The target was the DUF4911 domain-containing protein from Thermodesulfobacteriota.

Target sequence: MALCSSIQLRISPDRIHYLKFILEGYDGLAILSTLNARQGIVEVRYPPEAEKDLAVLLTEINAEIIK

Starting binder: MSEYELLKELEKEEYEAENPAEKWFVKIMKKLIKKAGKKRLKFFRMYRKAIKKAKKMPEKDAEEYLELVARVMAKFLKQ

In silico complex, binder last:
Amino acid sequence: MALCSSIQLRISPDRIHYLKFILEGYDGLAILSTLNARQGIVEVRYPPEAEKDLAVLLTEINAEIIK
Amino acid sequence: MSEYELLKELEKEEYEAENPAEKWFVKIMKKLIKKAGKKRLKFFRMYRKAIKKAKKMPEKDAEEYLELVARVMAKFLKQ
């Protein structure tokens, strides 16, 4: 069973689709779930090896880690 | 595909680019592919998907999106 981490993020609602498209293009980086589109709250699940690249992406998109 | 083959494909796509944002993005991708080494196929796939998504956006949104993708990919190389 693979171990995955989960984080919740706040980003600008109009940037959710940018995050989604980038994750779709980067095989195996993370799985996105939209928890509240209006408020820009999403969940990202990722394996340990994705942590550094994911952190880069989240910084560039100005995501705020909530949990 | 070899680095040479990927760069030849990107030169063709630069010539065929529909607007300045796409043309700029292809130029950036050529630079990144030259540095990508083992990651060149992953980067080319990210490029292809980014272009396909950008074509479905209003031009202003597409420019913003492609700039974001380029910055992210460039930083991936530094890791």

Every structure and binding outcome here was computed, not measured.

## Trial 1

We begin on the binder's helix 3, with R45->E and M46->E. Computed binding fell sharply from the starting design, our first reference. M46 had rested against target Y26, while R45 only grazed target D27. The variant could not be placed reliably, so we can only infer that acids suited this aromatic and acidic patch poorly, without blaming either edit alone.

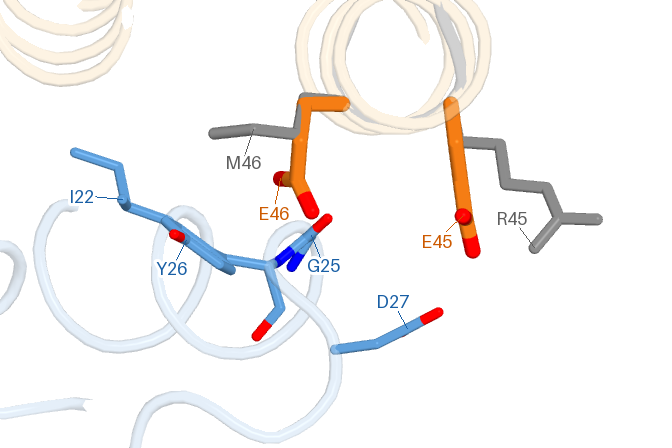
R45->E and M46->E overlaid on the reference pose near target Y26 and D27, with old side chains gray, new ones orange and target residues blue. The close-ups each come from a single predicted structure, whose polar contacts are dashed; the discussion ignores those that don't recur across predictions.

## Trial 2

On helix 4, R71->F made a far poorer predicted binder. Arginine had formed a salt bridge with target E60, which phenylalanine cannot do. That loss may explain why no convincing complex emerged.

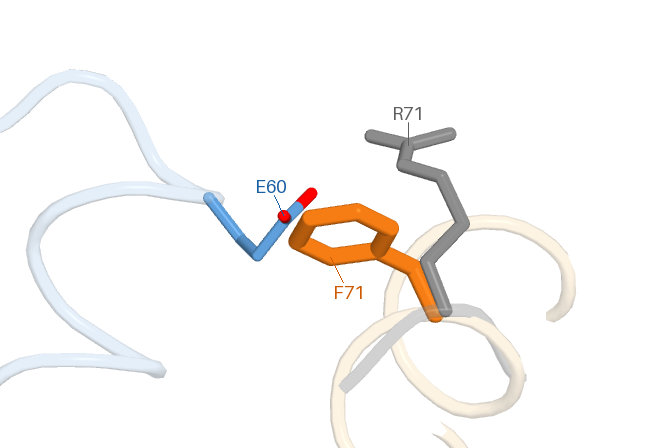
R71->F overlaid on the reference pose beside target E60.

## Trial 3

With K49->R, on helix 3, predicted affinity was lower. Arginine kept the hydrogen bond to target E24's backbone and the packing on G25, but lost the salt bridge to D27. Matching the charge apparently did not preserve the geometry.

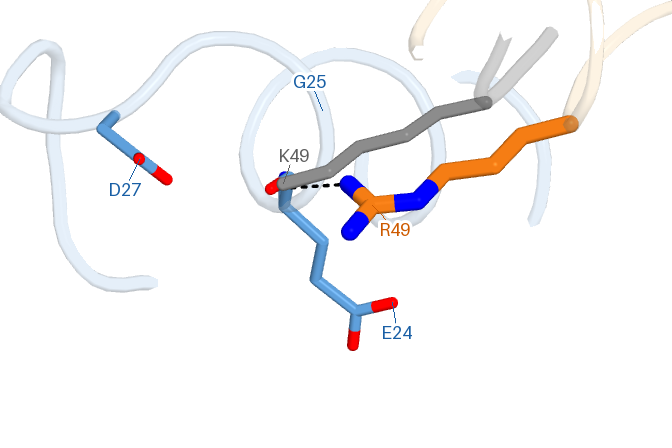
K49->R with target E24, G25 and D27.

## Trial 4

The loop edit M57->Y sent computed binding down. Like methionine, tyrosine lay against target Y18 and F21, and it added packing and a hydrogen bond with H17. Notice that the contacts did not explain the decline.

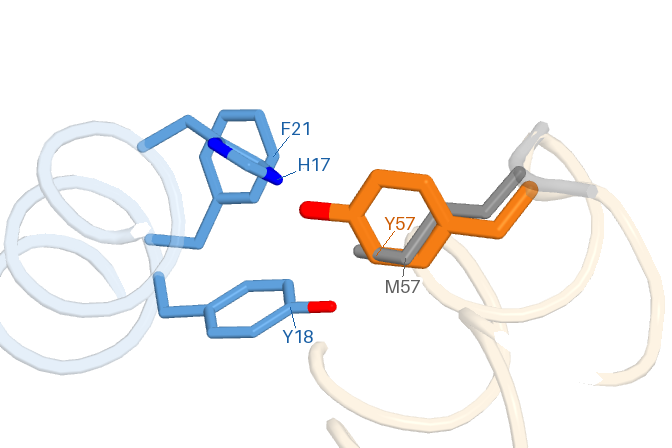
M57->Y with target H17, Y18 and F21.

## Trial 5

Next came K42->F and M46->Y on helix 3, a variant expected to be a weaker binder. Both original residues had touched target Y26. Binder F42 still did, but Y46 instead met target I22 and G25, hydrogen bonding to I22's backbone. Perhaps reduced coverage of Y26 outweighed those gains.

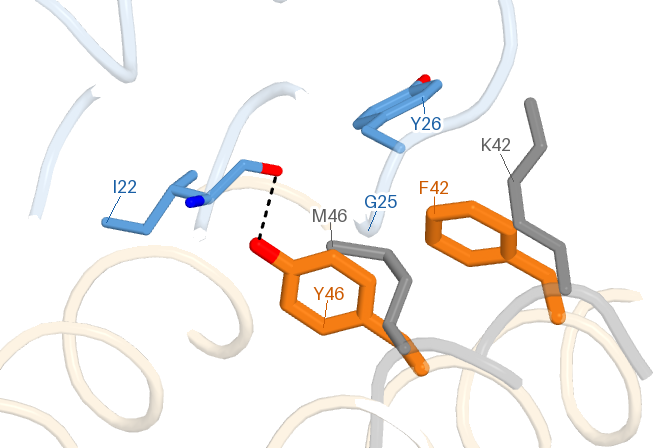
K42->F and M46->Y with target I22, G25 and Y26.

## Trial 6

Pairing R45->V on helix 3 with L68->K on helix 4 gave much lower predicted affinity. R45 had been peripheral, whereas L68 had nestled among target Y18, I22, E60 and I61. Burying a charge in that largely nonpolar site was the likelier problem, though the edits were not separated and the variant had no dependable pose.

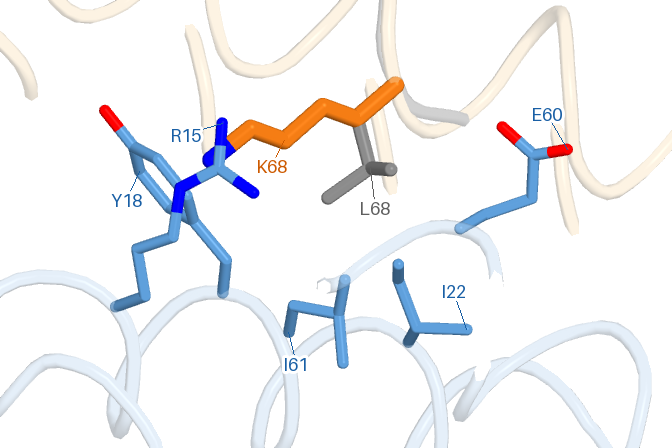
L68->K overlaid on the reference pose among target Y18, I22, E60 and I61.

## Trial 7

K42->R on helix 3 and V72->A on helix 4 together drove computed binding steeply down. K42 had leaned on target Y26, and V72 on target L57 and E60. Alanine may have left a hollow, but without a trustworthy complex or separate edits, the cause stayed open.

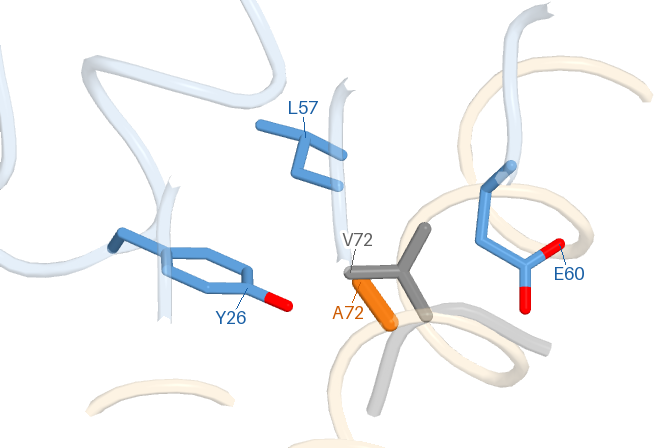
V72->A with target Y26, L57 and E60.

## Trial 8

After L68->I, on helix 4, predicted affinity was essentially unchanged. Isoleucine kept target Y18 but lost I22, E60 and I61, while binder R71 gained packing against E60. The site seemed to tolerate another hydrophobic shape. The starting design remained the reference.

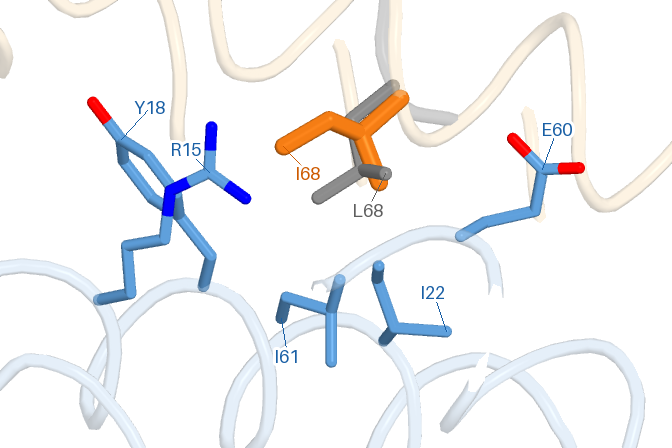
L68->I with target Y18, I22, E60 and I61.

## Trial 9

F76->N on helix 4, with Q79->D in the terminal loop, produced a much poorer predicted binder. F76 had covered target Y26, D53 and V56; Q79 had touched target K52 and V56 and hydrogen bonded to K52's backbone. No reliable arrangement was found afterward. Losing nonpolar surface and putting an acid near target D53 were both plausible causes.

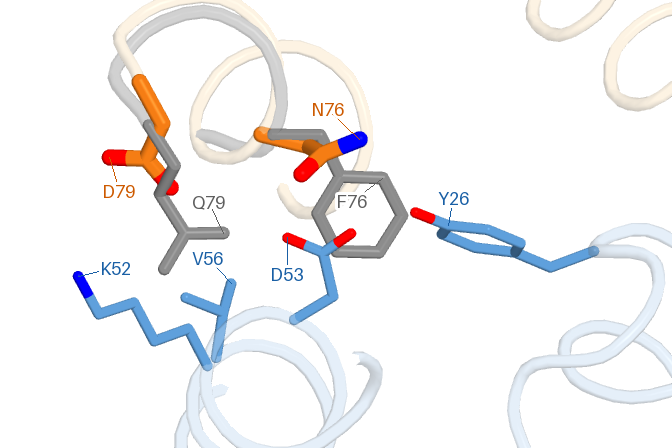
F76->N and Q79->D overlaid on the reference pose near target Y26, K52, D53 and V56.

## Trial 10

Computed binding dropped heavily with E64->W on helix 4. Glutamate had formed a salt bridge with target R15, and had both packed on and hydrogen bonded to target Y18. Bulky, uncharged tryptophan presumably could not replace that network, and its binding mode was uncertain.

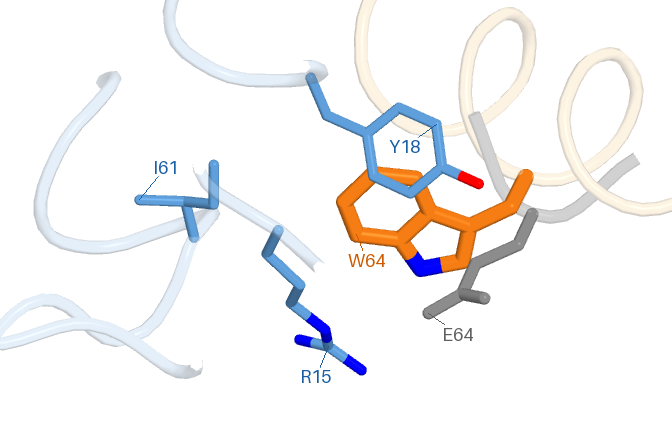
E64->W with target R15, Y18 and I61.

## Trial 11

F76->M, on helix 4, raised predicted affinity and became the new reference. Methionine met the same target residues, Y26, D53 and V56. Nearby, binder Q79 gained a hydrogen bond to D53, while binder K75 lost contact with V56. The flexible side chain may have fitted more comfortably, though its contacts alone did not show why.

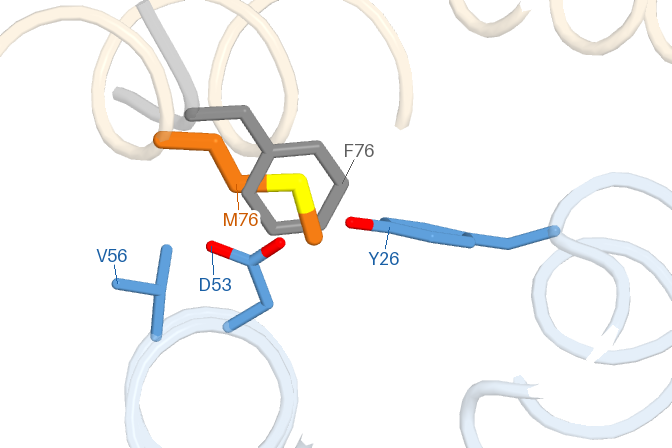
F76->M with target Y26, D53 and V56.

## Trial 12

Back on helix 3, K53->Y left computed binding about level and was not kept. Packing on target F21 persisted, and the salt bridge to target E24 became a hydrogen bond. Either polar partner appeared adequate there.

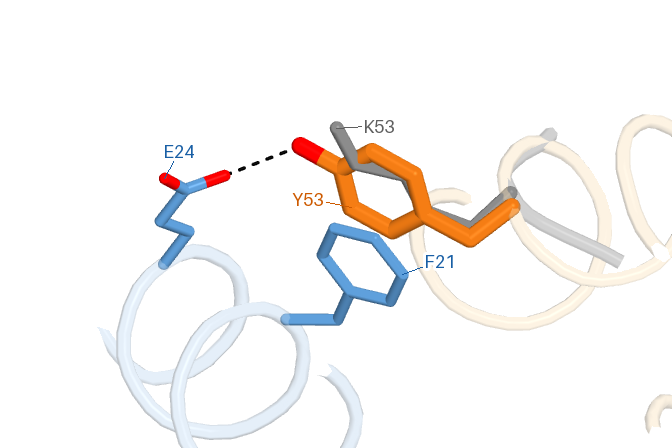
K53->Y with target F21 and E24.

## Trial 13

Y65->F removed a hydroxyl on helix 4, and the result was expected to be a weaker binder. The ring still met target Y18 and F21, but its surroundings shifted. Binder M46 gained target F21 and I22, and binder K49 traded G25 for F21. Meanwhile, binder K53 lost its salt bridge to target E24, and binder M57 lost F21. Those indirect losses may have dominated.

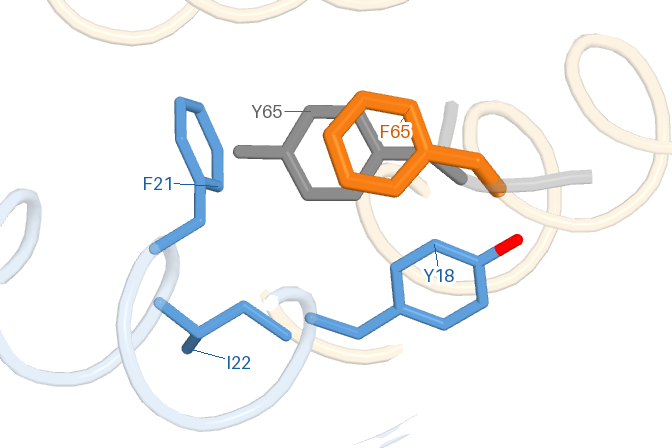
Y65->F with target Y18, F21 and I22.

## Trial 14

Now take K49->H on helix 3 together with M76->W on helix 4. Computed binding went up greatly, and both edits entered the reference. At binder position 49, the hydrogen bond moved from target E24's backbone to F21's, with histidine lying against E24 and G25. Tryptophan retained target Y26, D53 and V56, reached L29 and hydrogen bonded to D53's backbone. Binder K75 also regained V56. Both rings could combine packing with a directed hydrogen bond, a plausible advantage, but the credit belonged to the pair.

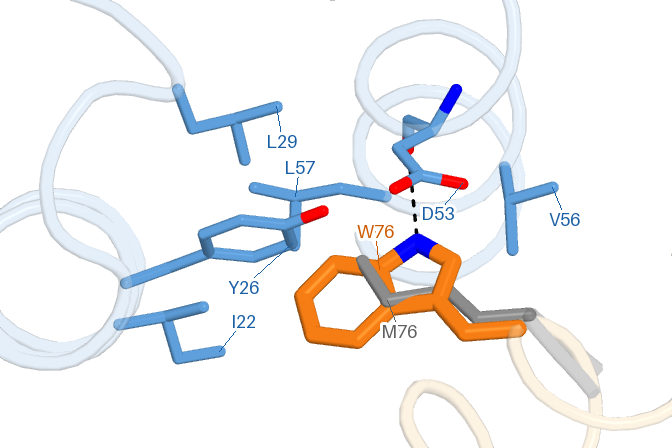
M76->W with target Y26, L29, D53 and V56.

## Trial 15

Y65->F returned on helix 4 of this reference, and predicted affinity held roughly steady. The ring kept target Y18 and F21 and added I22, while binder M46 gained target I22 and G25. The earlier losses did not recur, suggesting that the hydroxyl's value depended on its neighbours. The reference kept tyrosine.

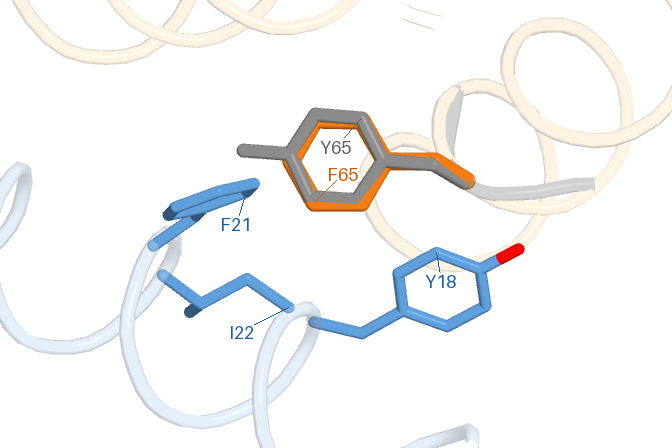
Y65->F beside target Y18, F21 and I22.

## Trial 16

D61->E and W76->M, both on helix 4, gave a comparable predicted binder, so the reference stood. Binder D61's backbone had hydrogen bonded to target Y18; E61 packed on Y18 and hydrogen bonded to target H17. Methionine gave up target L29 and the bond to D53's backbone, and binder K75 lost V56. Either glutamate offset those losses, or tryptophan mattered less than its contacts suggested.

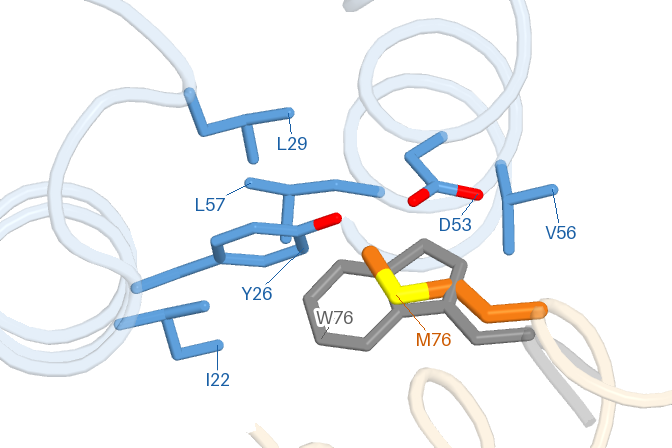
W76->M with target Y26, L29, D53 and V56.

## Trial 17

With H49->T on helix 3 and Y65->F on helix 4, predicted affinity was far lower. Threonine touched target F21 but lost histidine's hydrogen bond and its packing on E24 and G25. Binder F65 kept target Y18 and F21. Elsewhere, binder M46 gained G25 and A50 gained F21, but binder K53 lost its E24 salt bridge, M57 its F21 contact, and E64 its Y18 hydrogen bond. Since Y65->F alone had been neutral on this reference, suspicion fell on H49->T or the combination.

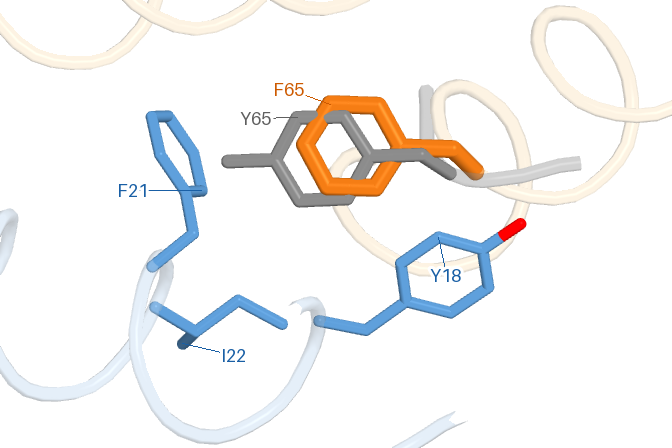
Y65->F near target Y18, F21 and I22.

## The resulting design

The best design came from trial 14. Carrying K49->H and F76->W relative to the start, it was expected to be a much stronger binder, and its interface was modelled with confidence.

Final binder: MSEYELLKELEKEEYEAENPAEKWFVKIMKKLIKKAGKKRLKFFRMYRHAIKKAKKMPEKDAEEYLELVARVMAKWLKQ

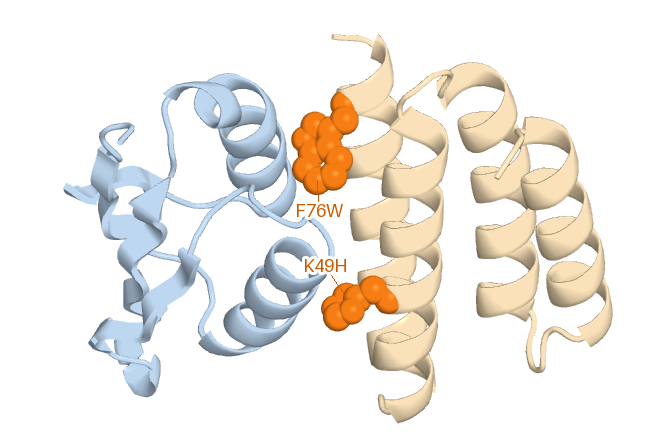
The whole final complex, with the target pale blue, the binder pale orange and side chains changed from the start as orange spheres.

So what did this target want? The predictions favored a hydrophobic face on binder helix 4: leucine or isoleucine at 68 against target Y18, valine at 72 against L57, and an aromatic at 65 against Y18 and F21, with tyrosine the safer choice. They also favored binder E64 and R71 as charge partners for target R15 and E60.

The best predicted combination put histidine at binder position 49, bonding to the target's backbone, with tryptophan at 76 against target Y26, L29 and V56. Methionine at 76 did about as well when accompanied by E61, and position 53 accepted lysine or tyrosine opposite target E24.

Among single binder edits, the predictions argued against the aromatics tried at 57, 64 and 71, and arginine at 49. With less certainty, because the edits came in pairs, they disfavored acids at 45 and 46, aromatics at 42 and 46, threonine at 49, lysine at 68, alanine at 72, and asparagine at 76 alongside aspartate at 79.